Mutations in a minibinder directed at an aspartate/glutamate/uridylate kinase domain

The surface covered by the binder comprised a helix near the start of the target chain, the edge of the β-strand that follows it, and part of a later helix. The target was an aspartate/glutamate/uridylate kinase domain-containing protein, and the binder was a minibinder of 92 residues. All structures and binding outcomes described here were computed, not measured.

Target sequence: MIDKDRASALLAHSVAVSTIVFSTGVEQLYLDFGEENERPLPRLSAAEAAEHLAAGQFPPGSMGPKIEASLDFLRAGGSRAIITAPERIAAALAGQAGTCITP

Starting binder sequence: DEEEISEEEIEKILKFADGYNVLVSGKGKPRVAVVPKKKSDNGPVAFVIYKNKIEVLIFEDGKWKVILRREVKEEEREKLIKELFKKYSKPR

This is the structural model for those sequences.
Amino acid sequence: MIDKDRASALLAHSVAVSTIVFSTGVEQLYLDFGEENERPLPRLSAAEAAEHLAAGQFPPGSMGPKIEASLDFLRAGGSRAIITAPERIAAALAGQAGTCITP
Amino acid sequence: DEEEISEEEIEKILKFADGYNVLVSGKGKPRVAVVPKKKSDNGPVAFVIYKNKIEVLIFEDGKWKVILRREVKEEEREKLIKELFKKYSKPR
């Protein structure tokens, strides 16, 4: 079983791109989302993203596969993986929106 | 540098499909690939967009497989992208 996010990471490896953008329903990731002290995560290292995923910090369902695909892409030599909303992709590529995960 | 698809052009390309992933290349490589939410009968579909060429891929047997290559002039690229999206990435 392969989902779109994992298939995208495989494609990114095959065509040797440097950046992958995962489109989702949120503009960026938050720590403690929905709580009083929630905070945005505009940037994360791959190690931090893996730690937060393992701690159950992100909702299950659609976000987990995107983070796992991001980690796969970065391990294979990608420069950055970005998670953002469809309308913010151009801004995120410019470093002005979304969550950017780097090695 | 002049061979890369600009961020503004990427945004124009993406407006025709909801919720897809975007892959952005470095110099001398494919400029952008998109994996729309909708998929073909054979699973996920992807479009790899170069300055003067578009490839359509399907995910089959554990790998991406090119099923179509089209050369295209820059001024005609958006029209061809729209046509290929309609043909291979059925609307919602």

In the starting model, the binder's first strand ran alongside target residues S18 to S23. Side chains from across its sheet met the target helix spanning K4 to A12, while its first helix rested against target I89 and A90. Each variant was made from the best design so far and compared with it. Mutations and other residues belong to the binder unless assigned to the target.

The first variant was L23A+F59W. L23, in the first strand, had nestled among target L11, A12, V17 and I20, and F59, in the fourth, had lain against target I2 and L10. Predicted binding was essentially unchanged, and the starting design was kept. A23 reached only target A12, whereas W59 retained both partners and V48 gained contact with target L11 and V15. Packing elsewhere may have offset the smaller side chain.

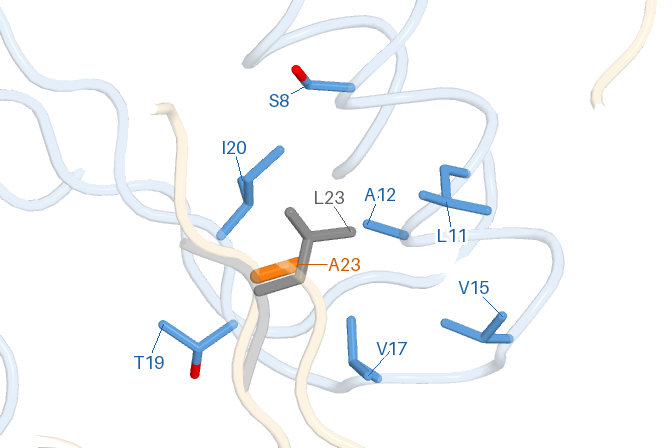
L23A is shown near target L11, A12, V17 and I20, with the old side chain gray, the new one orange and target residues blue. Here and below, any dashes link polar atoms that lie close in one sampled model; some don't hold up in repeat predictions, and the text doesn't count them.

L23R+V35M placed a charge at the same leucine site and lengthened V35, a second-strand residue resting on target S8. Predicted binding was far weaker. No reliable bound arrangement emerged, so new contacts could not be assigned. Burying arginine among nonpolar side chains is a plausible cause, although methionine may have contributed.

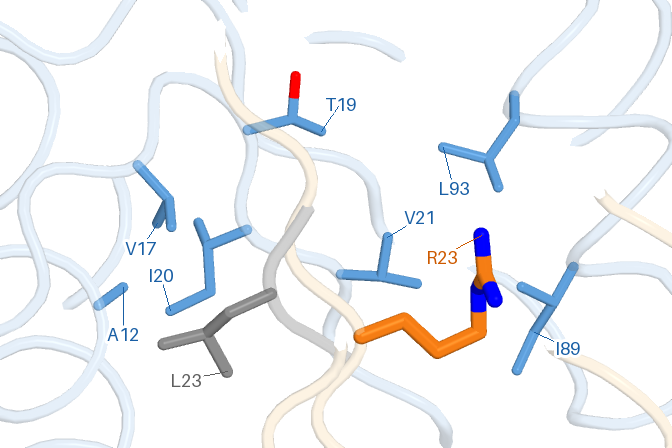
L23R is shown with target A12, V17, T19 and I20.

In P44E+W64E, glutamate replaced two residues that lay against target A7. P44 sat in the third strand, and W64, in the fifth, also covered target L11 and hydrogen-bonded to the backbone of target A7. This variant underperformed severely in silico and could not be placed on the target with confidence. Carboxylates are costly to strip of water and probably suited this nonpolar helix face poorly.

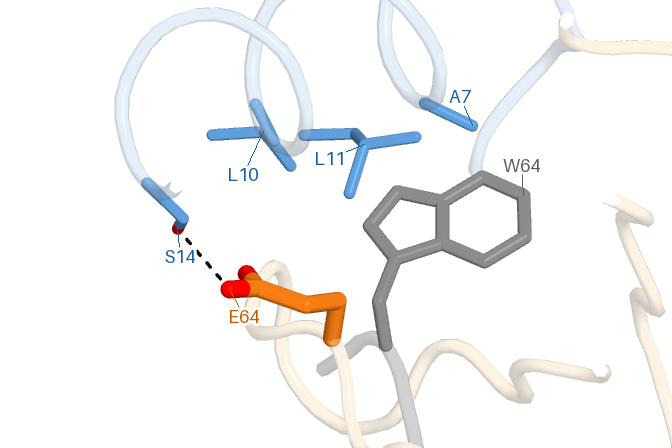
W64E is shown beside target A7, L10, L11 and S14.

E7D+A33K altered two marginal contacts, as E7 in the first helix had grazed target A90, L93 and A94, and A33 in the second strand had grazed target L11. Predicted binding was reduced. D7 settled against target A90 and L93, K33 found no lasting partner, and P44 left target A7. These small changes did not clearly explain the decline.

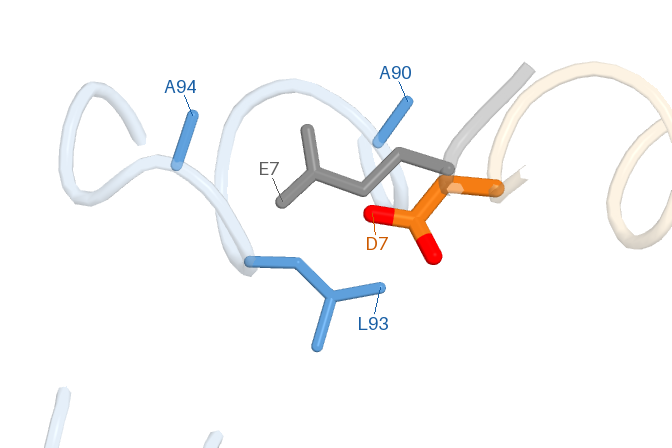
E7D is shown next to target A90, L93 and A94.

N21Y+V35L enlarged two neighbours of target S8. N21, in the first strand, had hydrogen-bonded to target D5, S8 and the backbone of S23 while leaning on target F22. The modelled interaction became weaker. L35 still met target S8, and Y21 spread over target K4, D5, S8 and F22 but kept only the hydrogen bond to D5. Broader contact apparently could not replace asparagine's compact polar network.

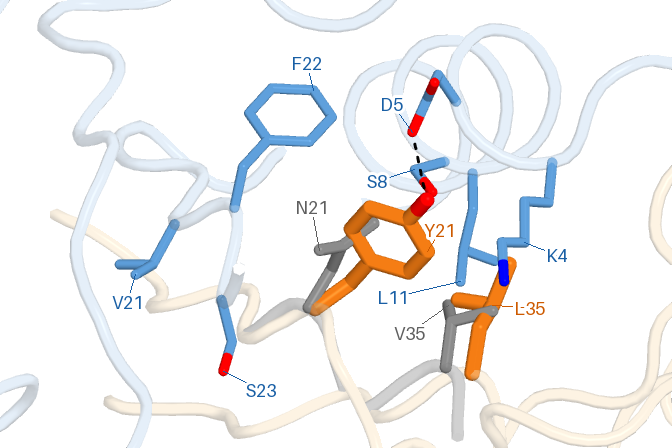
N21Y+V35L is shown among target K4, D5, S8, F22 and S23.

N21L+P36E exchanged that hydrogen-bonding asparagine for a nonpolar residue of similar size and replaced P36, which lay in the second strand just within reach of target K4. Predicted binding fell. The binder shifted, bringing P30 onto target V15, while L21 only brushed target I20 and V21 and E36 stayed marginal. Leucine's side chain cannot form hydrogen bonds, which may have loosened this end of the strand.

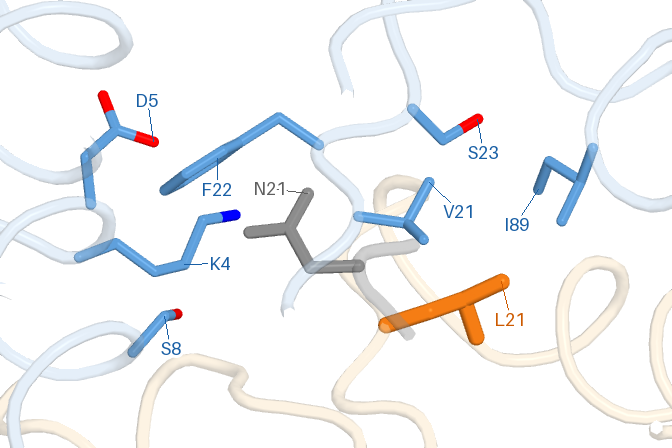
N21L is shown with target D5, S8, V21, F22 and S23.

The next variant was V24E+A46L. V24 had paired its backbone with target S18 and T19 and touched target L93, while A46, in the third strand, had scarcely reached target L11. Predicted binding was greatly reduced, and no dependable model of the complex resulted. An acid beside target L93 or crowding by the larger residue at position 46 could have been responsible.

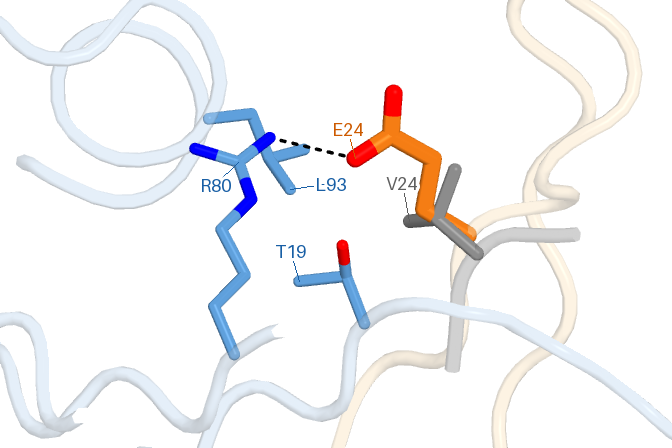
V24E is shown near target T19, R80 and L93.

G19F+N21Y again substituted the asparagine bonded to target D5, S8 and S23, this time with a loop glycine that had skimmed target K4, S23 and P86. The pair underperformed in silico. F19 made no stable contact and Y21 only grazed target V21 to S23, although Y20 now reached target K4. Loss of the polar network was again a likely cause.

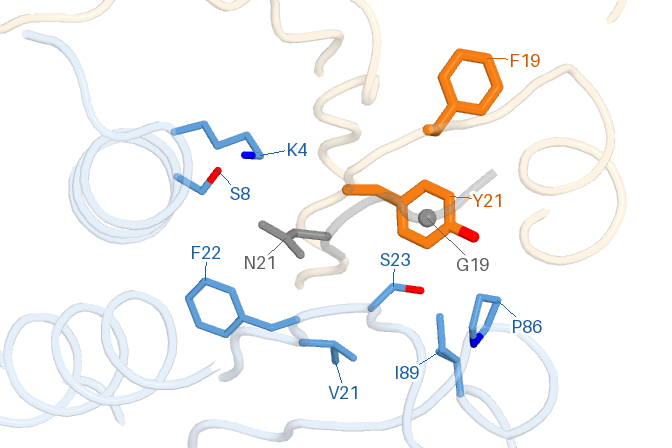
G19F+N21Y is shown with target K4, S8, F22, S23 and P86.

E7L+V48I changed the glutamate at the fringe of target A90, L93 and A94, together with a third-strand valine in faint contact with target V15. Predicted binding stayed about the same, and neither mutation was adopted. Both new side chains remained as peripheral as the old ones, suggesting that added hydrophobicity achieved little without closer packing.

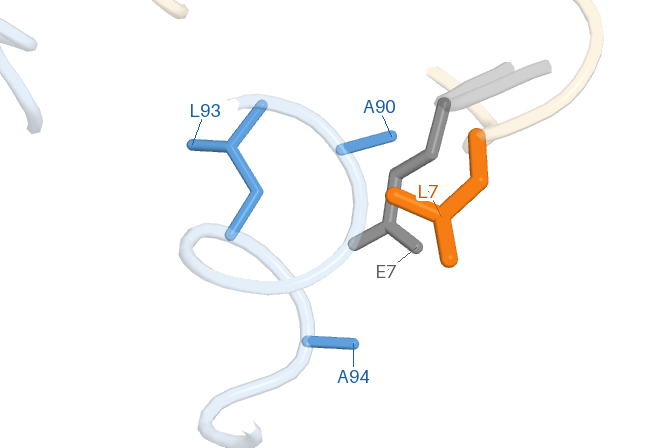
E7L is shown beside target A90, L93 and A94.

In V22H+W64F, the original valine had paired its backbone with target V21 and touched target I89, and the tryptophan had covered target A7 and L11. Computed binding was weaker. H22 lost the strand pairing and moved to target K4, D5, S8 and F22, hydrogen-bonding to D5, while L14, N21 and L23 each gave up contact. F64 kept its packing but lacked the indole hydrogen bond. A distorted first strand may have added to that loss.

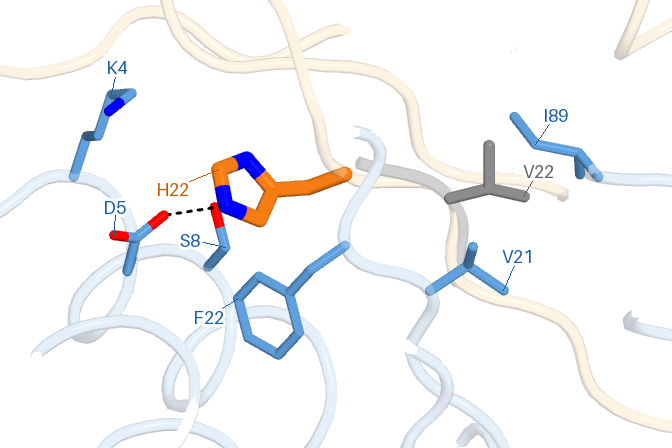
V22H is shown among target D5, S8, V21, F22 and I89.

E7M+V24K changed two residues near target L93, the peripheral glutamate and the valine paired with target S18 and T19. The prediction was effectively unchanged, so the starting design remained the best so far. M7 lay against target A90 and L93, and K24 preserved the valine's contacts. Position 24 perhaps accepted lysine because its hydrogen bonds came from the backbone and lysine's aliphatic stem could still pack.

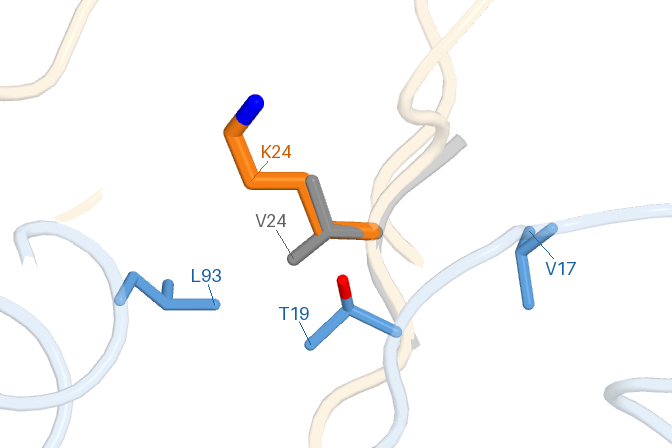
V24K is shown with target V17, T19 and L93.

N21D+A46T converted the amide bonded to target D5, S8 and S23 into an acid and enlarged the alanine near target L11. Predicted binding dropped sharply, leaving no trustworthy placement of the binder. Aspartate lacks asparagine's side-chain hydrogen-bond donor and might be repelled by target D5, though crowding at position 46 was also possible.

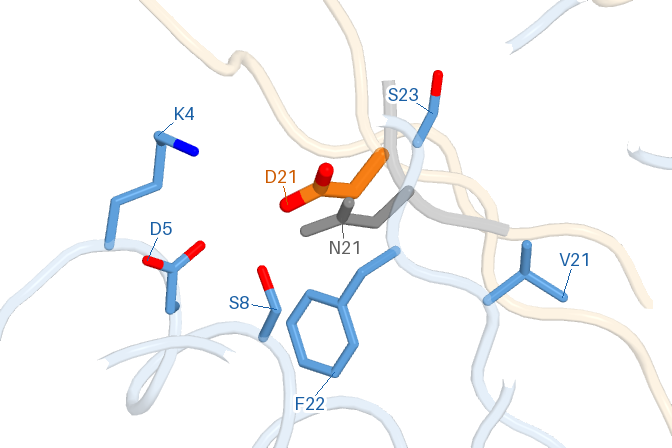
N21D is shown near target K4, D5, S8 and S23.

V24H+W64F revisited the valine paired with target S18 and T19 and the tryptophan over target A7 and L11. It underperformed the starting design in silico. H24 held on to target T19 and L93 but not S18, and F64 packed without bonding to the backbone of target A7. Either missing hydrogen bond could account for the result.

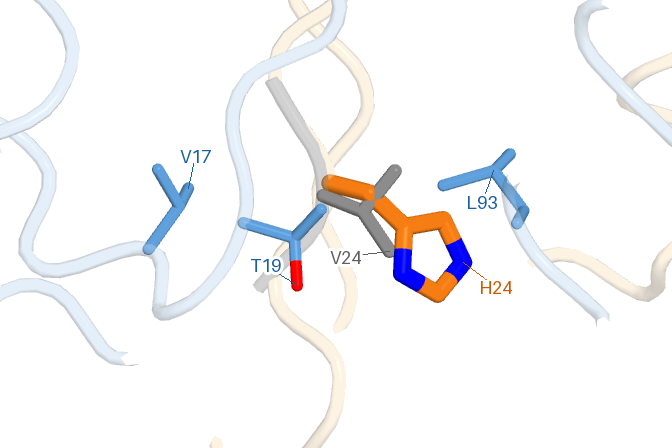
V24H is shown beside target V17, T19 and L93.

V48L+W64R altered the valine bordering target V15 and gave a positive charge to the position covering target A7 and L11. Predicted binding was much weaker, and the modelled complex was too uncertain to interpret. Together with the earlier glutamate variant, this suggested that position 64 disfavored charge of either sign, although neither substitution was tested alone.

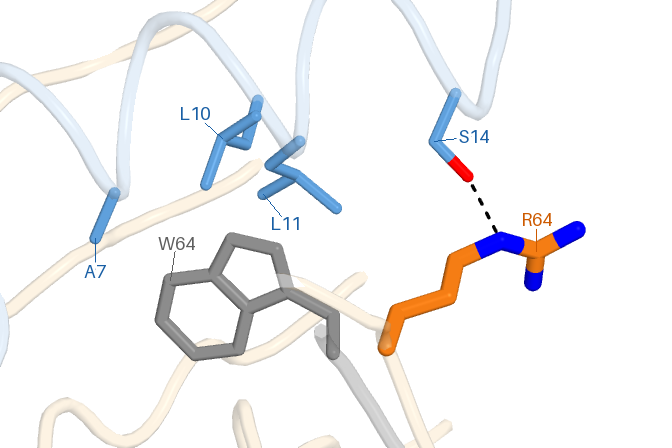
W64R is shown with target A7, L10, L11 and S14.

Y20H+L57G involved a loop tyrosine lightly touching target S23 and I89 and a fourth-strand leucine just reaching target L11. There was no appreciable change in predicted binding, and the variant was set aside. H20 brushed target V21 and S23, and G57 had no persistent contact. Both original side chains probably contributed little to the interface.

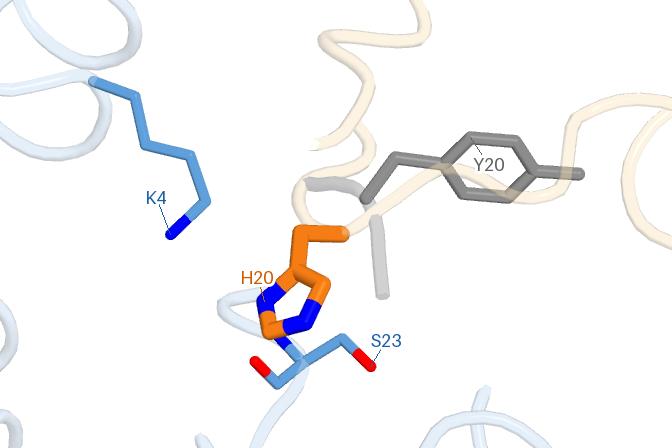
Y20H is shown next to target K4 and S23.

P36G+N42D replaced the proline at the edge of target K4 and a third-strand asparagine with no regular partner. Predicted binding was greatly improved, and this variant became the best design so far. G36 and D42 only grazed target K4 and M1, respectively, but S25 now met target V17, P30 met target V15, and V24 gained a further backbone hydrogen bond to target S18. Glycine may have let the sheet settle, or aspartate may have complemented positive charge near the start of the target chain. Direct contacts alone did not explain the gain.

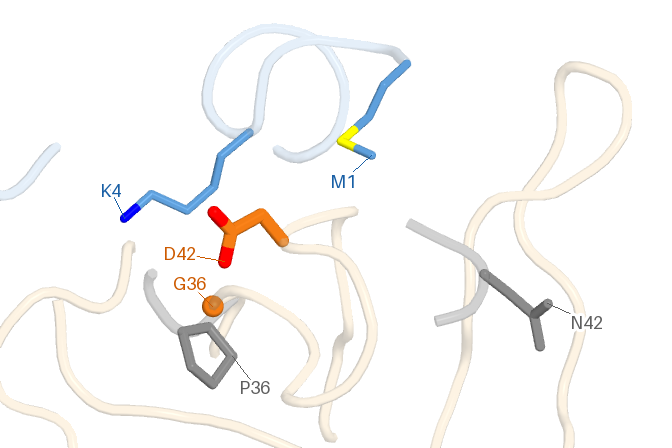
P36G+N42D is shown near target M1 and K4.

On this new background, I10V+L23Q changed a first-helix residue without steady target contact and the leucine among target L11, A12, V17 and I20. The variant fell far behind in silico. V10 remained out of contact, while Q23 hydrogen-bonded to the backbone of target S8 and A12 but no longer packed against target L11. The recent gains at V24 and P30 disappeared. The new bonds probably did not repay the cost of burying an amide in a nonpolar patch.

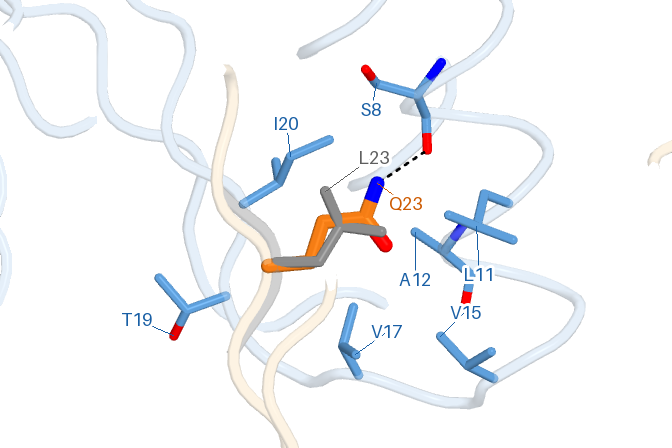
L23Q is shown among target S8, L11, A12, V17 and I20.

K37R+F59I, also built on P36G+N42D, replaced a second-strand lysine that had skimmed target K4 and the phenylalanine on target I2 and L10. Predicted binding was stronger, and both mutations were kept. R37 had no lasting contact and I59 touched only target I2, but R31, V35 and W64 gained target V15, K4 and L10, respectively. The contacts recently added by V24, S25 and P30 were lost. The smaller isoleucine may have made room for W64, though its effect could not be separated from that of arginine.

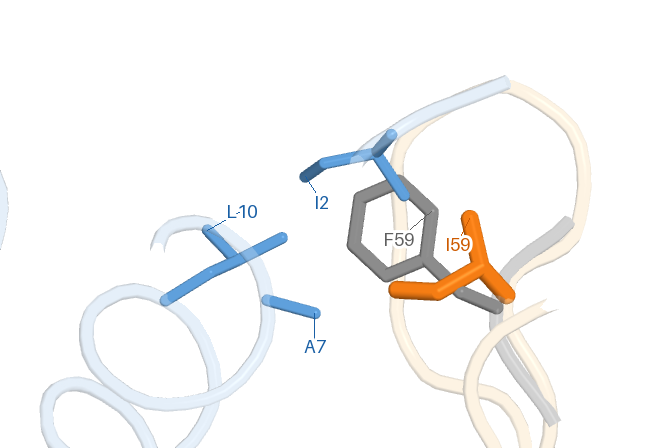
F59I is shown beside target I2, A7 and L10.

The best design overall thus carried P36G+K37R+N42D+F59I. It far outperformed the starting design in silico, and its interface was predicted with confidence.

Final binder sequence: DEEEISEEEIEKILKFADGYNVLVSGKGKPRVAVVGRKKSDDGPVAFVIYKNKIEVLIIEDGKWKVILRREVKEEEREKLIKELFKKYSKPR

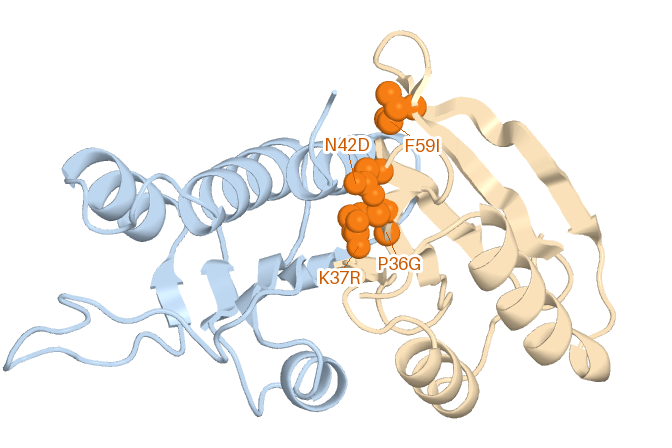
The final complex is shown with the target pale blue, the binder pale orange and side chains that differ from the start as orange spheres.

For this target, the predictions favor a binder strand whose backbone pairs with target S18, T19 and V21 through positions 22 and 24. Valine served at both, and lysine was tolerated at 24. They favor asparagine at 21 for hydrogen bonds to target D5, S8 and S23, a nonpolar residue such as leucine at 23 for the patch around target L11, A12, V17 and I20, and tryptophan at 64 to both cover and hydrogen-bond to the target helix. Around this core, they favor glycine at 36 with aspartate at 42, and arginine at 37 with isoleucine at 59.

Because mutations came in pairs, the cautions are inferences. The predictions argue against tyrosine, leucine or aspartate at 21, histidine at 22 or 24, glutamate at 24, polar or charged residues at 23, charge or phenylalanine at 64, and possibly anything larger than alanine at 46. The predicted gains came from changes at the margins of the interface that left its central residues in place.